# An antibody Fv against a Photobacterium damselae Rrf2 family regulator

A surface that mixes charged and nonpolar groups poses a double problem: a binder must cover the hydrocarbon while finding partners for the polar atoms it takes out of water. The site studied here, on an Rrf2 family transcriptional regulator from Photobacterium damselae, was of this kind. Its helices exposed aromatic side chains, and its loops placed lysines close to aspartates.

Target sequence: MTGPQFIAINILIHISINKKITSRELAISTSSSVSYIEQILAVLKRDGYIKSSRGPGGGYTLNKDAKKIAIIQVLNSFNNKTLNKIEQEIYRSVYHNIKTLTLYDISQKIPSVCLEEILIN

Starting Fv: VH: QVQLQESGPGLVKPSQTLSLTCSFSGFSLGDTGYLYGWIRQPSGKGLEWLAYIIFGDLKFYNPSLKSRLTISKDTSKNQVSLKITSVTAADTAVYFCARGDVLFFDYWGQGTLVTVSS VL: DIQMTQSTSSLSASVGDRVTITCRASQRIGKYLAWYQQKPGKAVKLLIYYADSLESGVPSRFSGSGSGTDYTLTISSLQQEDFATYFCQQSYSLTLTFGQGTKLEIK

The two are predicted to dock like this:
């Protein structure tokens, strides 16, 4: 798992728990720059996982039920190259082993993290 | 609104190749969050999954039919296709295309009947 | 392959009845199960995903339950439009499989 893929999953978990969250708040929660977070959010929005809110402060919400967001699909959103046959077999094996892992499943295994707790620390 | 429409030959002779196309409207196949599949139903029988294609052009086939099946996706035409080689009367069925996430199909076409007959 | 068994192929009921349709998997499938409704001449409709989550636009009289190998679809008060065939489907495996279907008929 690459850095962008790991941050993308963290972003989605924070959005899922907090229902609505801004890029600034996500930068704090992931210890990343706002600019970097916004690049990742753009990919997640392009691929239909999140949607933006208009108005002061802005923010992001999930565009799909967390039970419909497979982790393997999110990881693939940050893969920009055509897979050769060997790479396809590797990804097929990974898919086989984690196909059923959803954003919901991950969120159930992680202690609840609220925005107030993040901002204090 | 999301719509799926199957298109097929209606009648195919035994030993020939059956070609099916699913045309999508109300969304773009360029979206990577979805799975696209083909399911068939012989008259008076249950549903049989045939194939699905997911992100990265990874393709999965029903093992009992794998050597005969080819699924493909054409994002420029907003279409998903299925080919079944060497057809027999056992391939007579209503063929459905469907969209879903990796786990569940949330949109189905109305189906297209394909009859394999001399 | 994971076999999905709907032991009842046909079920008769009246409008207003509470109806339960069962589905059993040949192994544990971790709630990766969906319920579909099929009517002649119409597109198949997703009702329930993840065993117990109601799809958007589906009436609240539909509910799902179960875990492990045993799953149920319940219609709390049957309506005229609910007479159809119902299929379960597992998505735990790469090879997707469906139950044989349960046809719900007017008594």
């Amino acid at each position: 798992m690459t850095g962008p893929q790991f941050i993308a999953i963290n972003i989605l978990i924070h959005i899922s728990i907090n229902k609505k969250i801004t890029s600034r708040e996500l930068a704090i929660s992931t210890s990343s720059s706002v600019s970097y977070i916004e690049q990742i959010l753009a990919v997640l929005k392009r691929d239909g996982y999140i949607k933006s809110s208009r108005g002061p402060g802005g923010g992001y919400t999930l565009n799909k039920d967390a039970k419909k967001i497979a982790i393997i699909q999110v990881l693939n959103s940050f893969n920009n190259k055509t897979l050769n046959k060997i790479e396809q077999e590797i990804y097929r094996s990974v898919y086989h082993n984690i196909k059923t892992l959803t954003l919901y499943d991950i969120s159930q295994k992680i202690p609840s993290v609220c925005l107030e707790e993040i901002l204090i620390n | 609104q999301v719509q799926l429409q199957e298109s097929g030959p209606g009648l195919v002779k035994p030993s020939q190749t059956l070609s099916l196309t699913c045309s999508f409207s109300g969304f773009s196949l360029g979206d990577t969050g979805y799975l696209y599949g083909w399911i068939r139903q012989p008259s008076g029988k249950g549903l049989e999954w045939l194939a699905y294609i997911i992100f990265g052009d990874l393709k999965f086939y029903n093992p009992s039919l794998k050597s005969r099946l080819t699924i493909s996706k054409d994002t420029s035409k907003n279409q998903v296709s299925l080919k079944i080689t060497s057809v027999t009367a056992a391939d007579t069925a209503v063929y459905f295309c469907a969209r879903g996430d990796v786990l569940f199909f949330d949109y189905w076409g109305q189906g297209t009947l394909v009859t394999v007959s001399s | 392959d994971i076999q999905m068994t709907q032991s009842t192929s046909s079920l008769s009921a009246s409008v207003g009845d509470r109806v339960t349709i069962t589905c059993r998997a040949s192994q544990r499938i971790g709630k990766y199960l969906a319920w579909y409704q099929q009517k002649p001449g119409k597109a198949v409709k997703l009702l329930i995903y993840y065993a117990d989550s109601l799809e958007s636009g589906v009436p609240s009289r539909f509910s799902g339950s179960g875990s492990g190998t045993d799953y149920t679809l319940t219609i709390s008060s049957l309506q005229q439009e609910d007479f159809a065939t119902y299929f379960c489907q597992q998505s735990y495996s790469l090879t997707l499989t469906f139950g044989q279907g349960t046809k719900l008929e007017i008594k």

Residues are numbered sequentially along each chain, with H: and L: marking the antibody's heavy and light chains and no prefix marking the target. All structures and binding outcomes were computational predictions, and none was measured.

In the starting model, CDR-H2 gathered around the helical Tyr95, while CDR-L2 and the neighbouring framework met Asp65, Lys67 and Lys68. CDR-L1 and CDR-L3 reached the loop bearing Lys99 and Thr100. Each step was built on, and compared with, the best design so far.

## Step 1: H:Phe60Tyr + L:Ser93Gly

This pair was predicted to be advantageous and was carried forward. In CDR-H2, H:Tyr60 stayed against Tyr95 but left Arg92, which also lost its hydrogen bond to the H:Lys59 backbone. Meanwhile, H:Tyr52 gained a hydrogen bond to Tyr95. In CDR-L3, L:Gly93 preserved the backbone hydrogen bond to Lys99, which needed no side chain. Neither substitution could be credited separately.

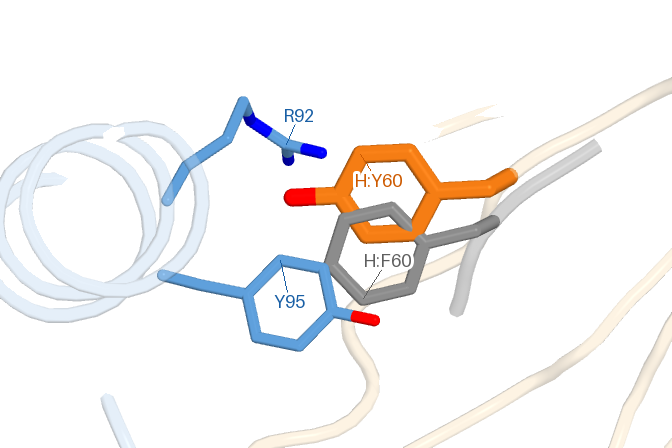
H:Phe60Tyr beside Arg92 and Tyr95, with the old side chain gray, the new one orange and target residues blue. Each close-up shows one of several predicted models, with close polar atoms joined by dashes; the discussion ignores those that don't recur across predictions.

## Step 2: H:Tyr60His + H:Leu103Phe

Together these substitutions were predicted to be damaging, and they were dropped. Histidine maintained contact with Tyr95. In CDR-H3, where leucine had only grazed the target, phenylalanine lay against Ala70, Lys99, Thr100 and Thr102. The H:Gly56 backbone, however, lost a hydrogen bond to Gln88. Added contact in one place did not ensure a better interface overall.

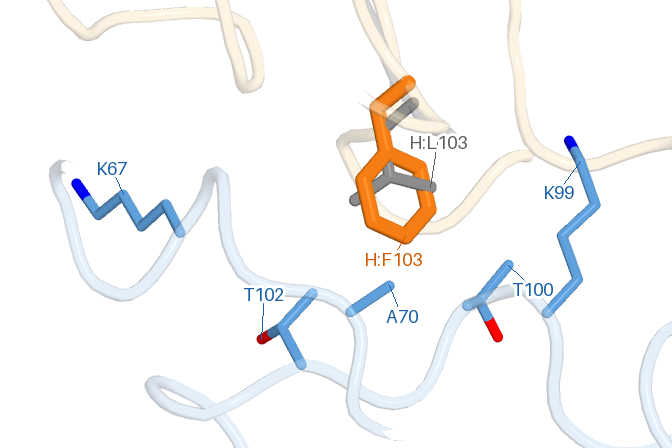
H:Leu103Phe among Ala70, Lys99, Thr100 and Thr102.

## Step 3: L:Tyr32Arg + L:Ser91Val

Predicted to be advantageous, this pair became part of the best design so far. In CDR-L1, arginine kept the tyrosine's contact with Thr100 and its hydrogen bond to that residue's backbone, while turning a hydrogen bond with Asp105 into a salt bridge. L:Val91 bonded to Lys99 through its backbone, as serine had. Charge pairing was a plausible source of the gain, although the arginine was not tested alone.

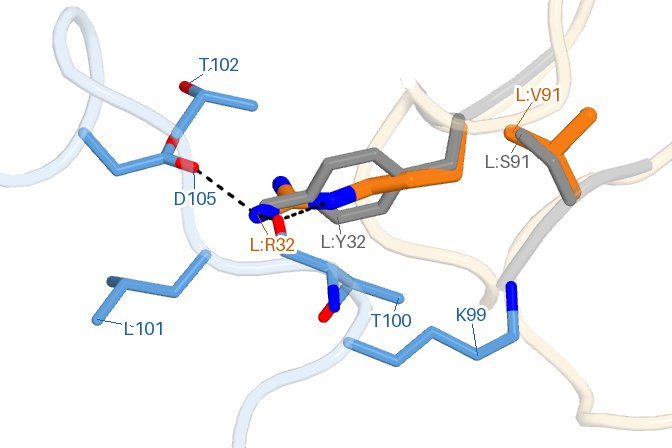
L:Tyr32Arg and L:Ser91Val with Lys99, Thr100 and Asp105.

## Step 4: H:Tyr60Met + L:Tyr50Glu + L:Ser53Thr

This combination was predicted to be severely damaging and was discarded. In CDR-L2, L:Tyr50 had rested against Lys67 and Tyr104 and hydrogen-bonded to Asp105. Glutamate kept only the Lys67 contact, and its charge may have been unwelcome near the aspartate. L:Arg32 also lost its bond to the Thr100 backbone. By contrast, L:Thr53 conserved the hydrogen bond to Lys67, and H:Met60 touched Arg92 and His96 as well as Tyr95.

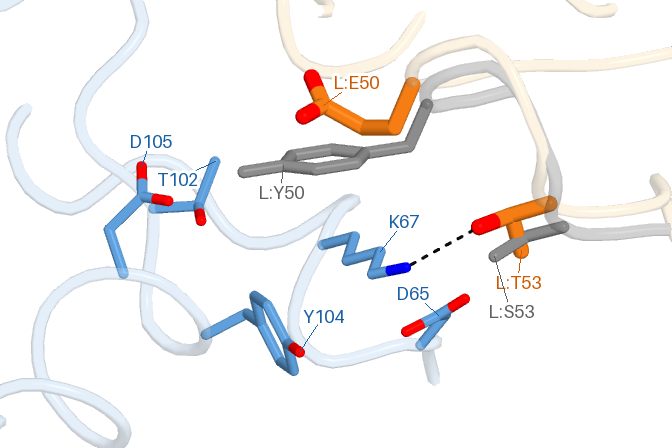
L:Tyr50Glu and L:Ser53Thr near Lys67, Tyr104 and Asp105.

## Step 5: H:Asp31Asn + H:Gly33Ile + H:Tyr60Phe

These substitutions were predicted to be tolerated, but brought no clear gain and were not kept. In CDR-H1, H:Ile33 added contact with Asp47 and retained the backbone hydrogen bond to Gln73, while H:Asn31 remained as peripheral as the aspartate. H:Phe60 regained Arg92. Elsewhere, H:Thr32 bonded to Asn76 and H:Val102 exchanged Lys68 for Gln73, with little net effect.

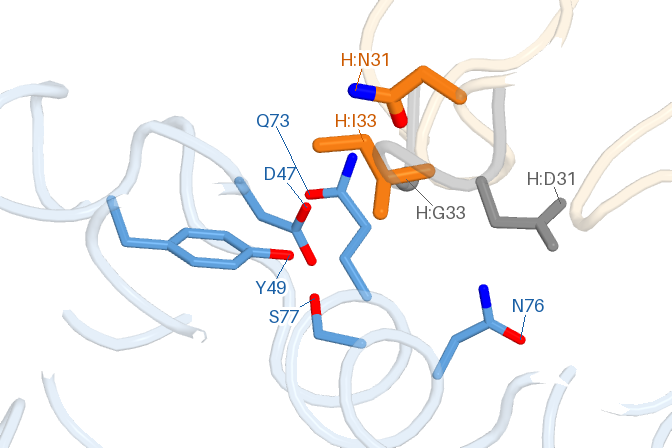
H:Gly33Ile and H:Asp31Asn with Asp47, Gln73 and Asn76.

## Step 6: H:Gly33Leu + L:Tyr50Glu

A damaging effect was predicted, and the pair was set aside. H:Leu33 behaved much as isoleucine had, reaching Asp47 while its backbone held Gln73. L:Glu50 again gave up Tyr104 and the hydrogen bond to Asp105. That recurring loss made the light-chain substitution the likelier cause.

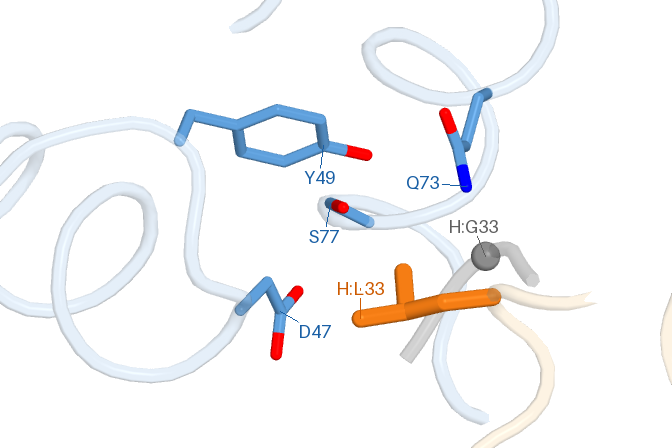
H:Gly33Leu beside Asp47 and Gln73.

## Step 7: H:Leu103Phe + L:Tyr50Asp

This pair, too, was predicted to be damaging and was not retained. Like glutamate, L:Asp50 touched Lys67 but neither Tyr104 nor Asp105. H:Phe103 made fuller contact with Tyr95 and Lys99 than leucine had, while H:Tyr52 lost its hydrogen bond to Tyr95. A nearby lysine was apparently not enough to make L:50 a good place for an acid.

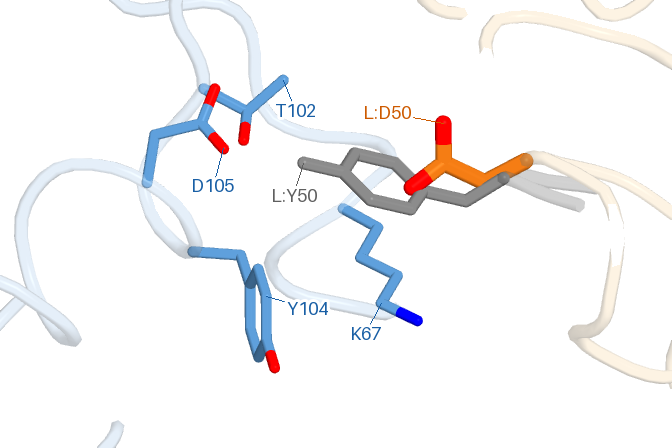
L:Tyr50Asp with Lys67, Tyr104 and Asp105.

## Step 8: H:Tyr60Phe + L:Thr95Ser

The two changes were predicted to be tolerated, leaving the best design so far in place. Neither threonine nor serine at L:95 in CDR-L3 made lasting contact with the target. With H:Phe60, contact with Arg92 and the H:Lys59 backbone bond returned, while the H:Tyr52 bond to Tyr95 disappeared. These alternative arrangements of CDR-H2 seemed about equal in value.

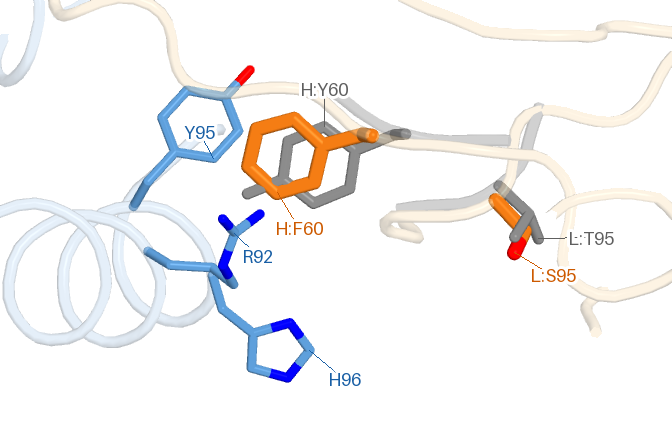
H:Tyr60Phe and L:Thr95Ser, shown with the target's Arg92, Tyr95 and His96.

## Step 9: H:Gly33Ile + H:Tyr60Phe + H:Leu103Gly

Predicted to be tolerated without benefit, this set was not adopted. H:Ile33 met the target's Asp47 and Tyr49 but lacked the backbone bond to Gln73, and H:Phe60 again picked up Arg92. Glycine at H:103 erased the leucine's faint contacts with Tyr95 and Lys99. That side chain probably contributed little, although compensation by the other substitutions remained possible.

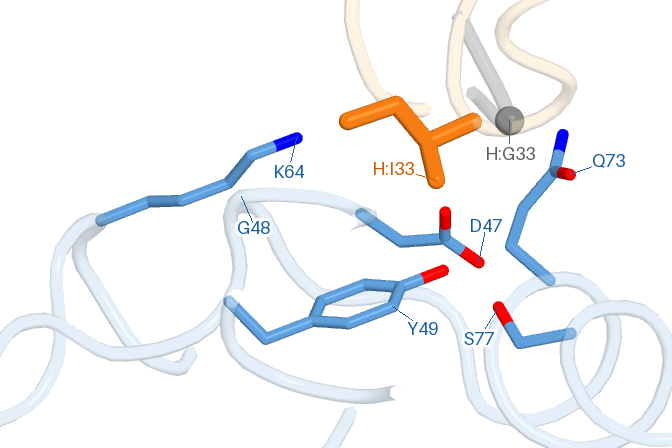
H:Gly33Ile near the target's Asp47, Tyr49 and Gln73.

## Step 10: H:Tyr60Leu + H:Asp101Glu

This pair was predicted to be tolerated, an essentially neutral change that was not carried forward. In CDR-H3, glutamate reproduced the aspartate's salt bridge with Lys64 and contact with Lys68, suggesting room for either length of acid. H:Leu60 kept Tyr95 and added His96, so an aromatic ring appeared dispensable there.

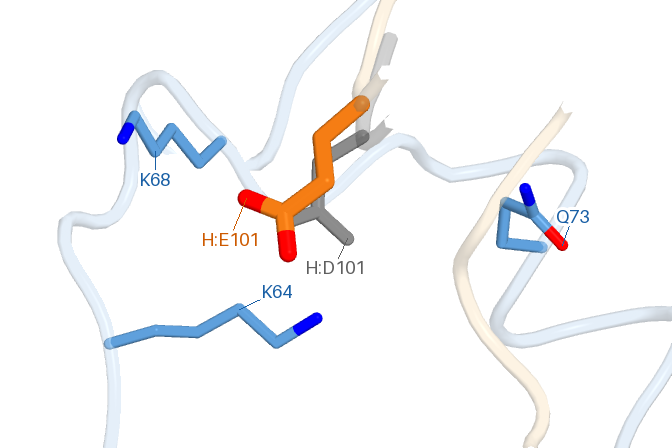
H:Asp101Glu beside Lys64 and Lys68.

## Step 11: L:Tyr50Trp + L:Tyr92Trp + L:Gly93Asp

These light-chain substitutions were predicted to be damaging and were dropped. L:Trp50 covered Lys67, Tyr104 and Asp105 but did not replace the tyrosine's hydrogen bond. In CDR-L3, L:Trp92 drew closer to Lys99 and made a backbone bond to Thr100. L:Asp93, however, disengaged from Lys99, and the L:Val91 backbone switched from Lys99 to Thr100. Either loop could have accounted for the decline.

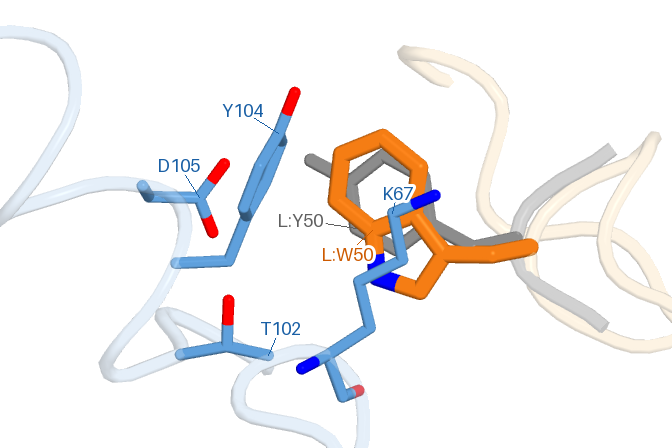
L:Tyr50Trp with Lys67, Tyr104 and Asp105.

## Step 12: H:Tyr34Asp + H:Val102Gly + L:Tyr49Ile

A severely damaging effect was predicted, and none of these substitutions was kept. The framework residue L:Tyr49 had hydrogen-bonded to Asp65 and lain along Asp65, Lys67 and Lys68, whereas isoleucine found no stable contact. Glycine at H:102 surrendered the valine's fit against Lys68, Ala70 and Thr102. H:34 in CDR-H1 was marginal before and after. Stripping side chains from around Lys68 probably mattered, but the individual costs could not be separated.

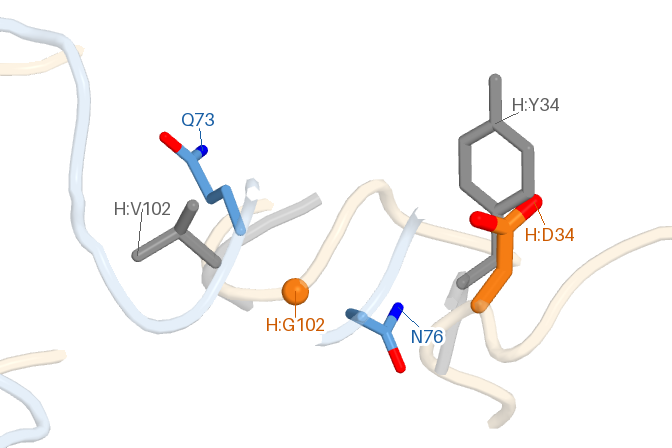
H:Val102Gly and H:Tyr34Asp near Gln73 and Asn76, with the old binder laid onto the new pose.

## Step 13: L:Tyr50Trp + L:Gly93Asp

This pair was predicted to be damaging even without the L:Tyr92Trp of step 11, and was discarded. L:Trp50 spread onto Thr102 but again made no hydrogen bond to Asp105, and L:Asp93 lost the backbone bond to Lys99. The salt bridge from L:Asp52 to Lys67 also vanished. A broader ring seemed not to repay these polar losses.

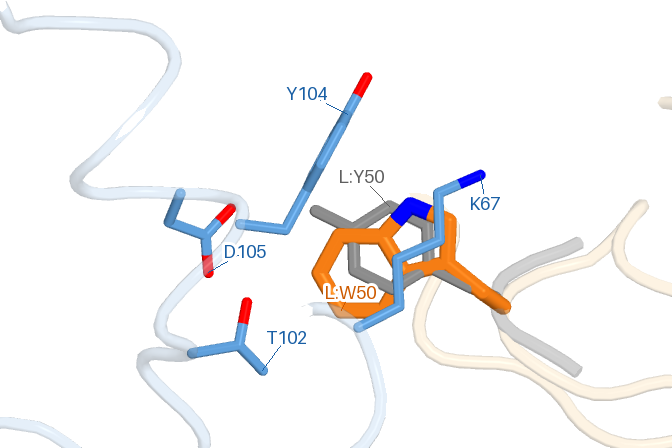
L:Tyr50Trp among Lys67, Thr102, Tyr104 and Asp105.

## Step 14: H:Tyr52Phe + H:Tyr60Glu

These CDR-H2 substitutions were predicted to be tolerated and did not displace the best design so far. Lacking a hydroxyl, H:Phe52 still leaned on Tyr95 but could not hydrogen-bond to it. H:Glu60 left Tyr95 for a salt bridge with Arg92 and a hydrogen bond to His96. The new polar interactions may have merely offset those losses and the cost of desolvating a carboxylate.

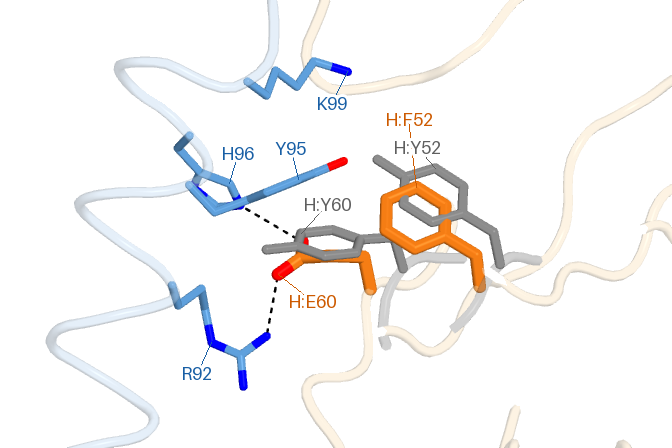
H:Tyr60Glu and H:Tyr52Phe with Arg92, Tyr95 and His96.

## Step 15: H:Asp31Thr + H:Tyr60Phe

Little changed with this pair, which was predicted to be tolerated and was not kept. H:Thr31 lost the aspartate's glancing contact with Asp47, which hydrogen-bonded to H:Thr32 instead. H:Phe60 spanned Arg92, Tyr95 and His96, and the H:Tyr52 hydrogen bond was again traded for that of the H:Lys59 backbone. Both substituted positions appeared permissive.

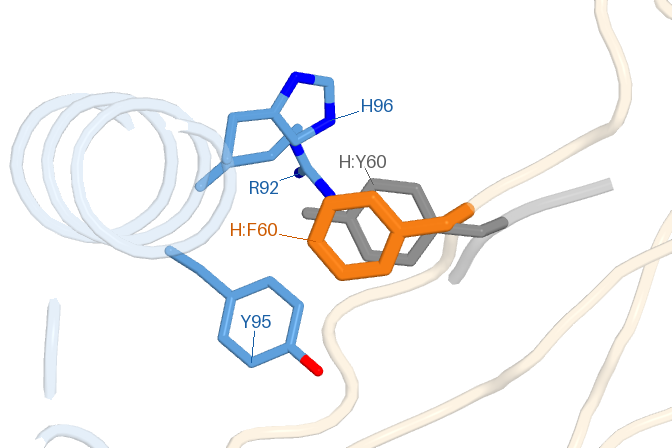
H:Tyr60Phe beside Arg92, Tyr95 and His96.

## Step 16: H:Gly33Ile + H:Leu35Pro + L:Leu94Ser

This set was predicted to be advantageous and was carried forward. H:Ile33 nestled against Asp47 and Gln73 with its backbone bond intact. H:Pro35, like leucine, only skimmed the target, and L:Ser94 gave up most of the leucine's contact with Tyr95, His96 and Lys99. Elsewhere, H:Tyr60 engaged Arg92 and bonded to its backbone, H:Val102 reached Thr100, and H:Tyr52 lost its bond to Tyr95.

Because H:Ile33 had appeared in neutral combinations, its contacts did not by themselves explain the gain. The proline or the smaller serine may have let the loops settle differently.

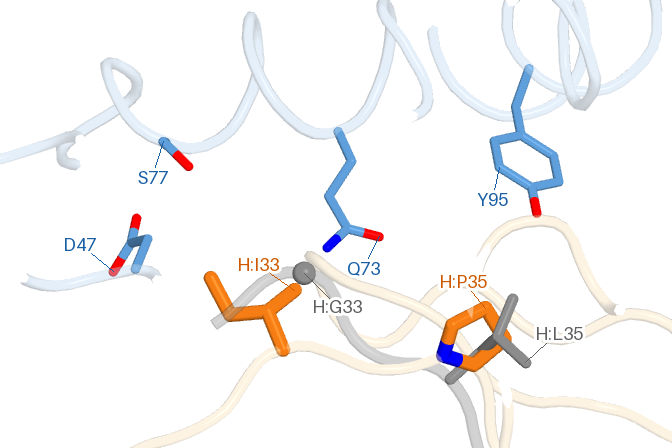
H:Gly33Ile and H:Leu35Pro with Asp47, Gln73 and Tyr95.

## Step 17: H:Val102Gln + L:Leu96Gln

The two glutamines together were predicted to be damaging and were rejected. H:Gln102 kept Lys68, reached Ala70 and hydrogen-bonded to the Lys99 backbone, but abandoned Thr100 and Thr102. In CDR-L3, L:Gln96 lost a slight contact with Lys99. The H:Asp106 salt bridge to Lys68, an L:Arg32 hydrogen bond to Thr100 and the L:Tyr49 contact with Lys67 also disappeared, suggesting a disturbance beyond the substituted sites.

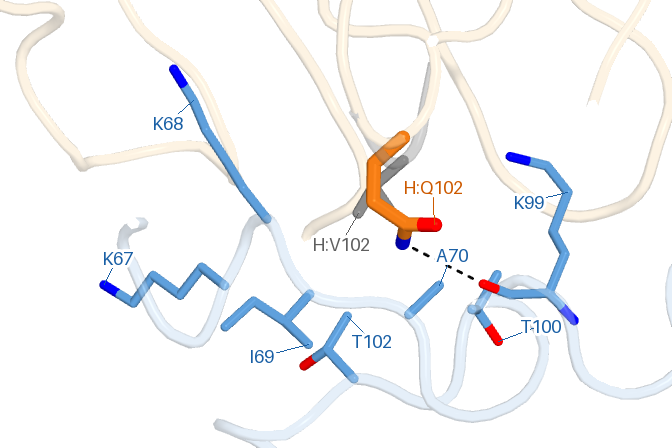
H:Val102Gln among Lys68, Ala70, Lys99, Thr100 and Thr102.

## The final design and its interface

The best design overall came from step 16: VH: QVQLQESGPGLVKPSQTLSLTCSFSGFSLGDTIYPYGWIRQPSGKGLEWLAYIIFGDLKYYNPSLKSRLTISKDTSKNQVSLKITSVTAADTAVYFCARGDVLFFDYWGQGTLVTVSS VL: DIQMTQSTSSLSASVGDRVTITCRASQRIGKRLAWYQQKPGKAVKLLIYYADSLESGVPSRFSGSGSGTDYTLTISSLQQEDFATYFCQQVYGSTLTFGQGTKLEIK

It carried H:Gly33Ile + H:Leu35Pro + H:Phe60Tyr + L:Tyr32Arg + L:Ser91Val + L:Ser93Gly + L:Leu94Ser. Its predicted binding was far better than that of the start, and its interface was modelled with confidence.

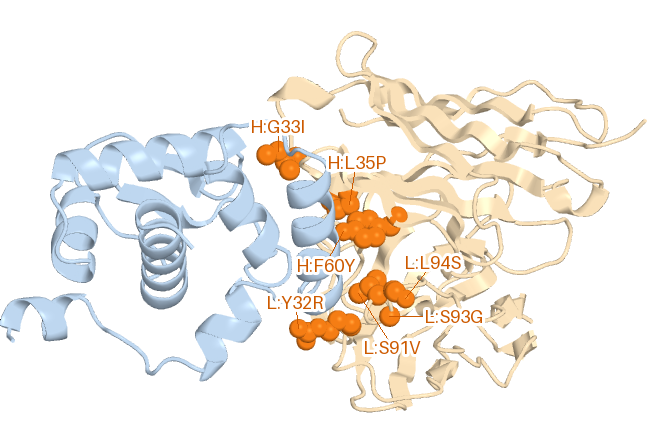
The final complex, with the target pale blue, the binder pale orange and side chains that differ from the start as orange spheres.

On the light chain, the predictions favored side chains that combined close packing with a polar bond: arginine at L:32 for Thr100 and Asp105, tyrosine at L:49 for Asp65 and the adjacent lysines, and tyrosine at L:50 for Tyr104 and Asp105. Acids at L:52, L:55, H:101 and H:106 complemented Lys64, Lys67 and Lys68, while the backbones of L:Val91 and L:Gly93 held Lys99.

On the heavy chain, the favored design surrounded Tyr95 with aromatic or aliphatic groups at H:52, H:54 and H:55, and kept a compact valine at H:102. H:Ile33 was favored in company with H:Pro35 and L:Ser94. H:31 and H:60 accepted varied chemistry.

The predictions disfavored combinations that put an acid or tryptophan at L:50, isoleucine at L:49, aspartate at L:93, glycine or glutamine at H:102, or phenylalanine at H:103. Since all substitutions came in groups, these preferences remained inferences, but they argued for preserving the polar network around the target's loops before adding bulk.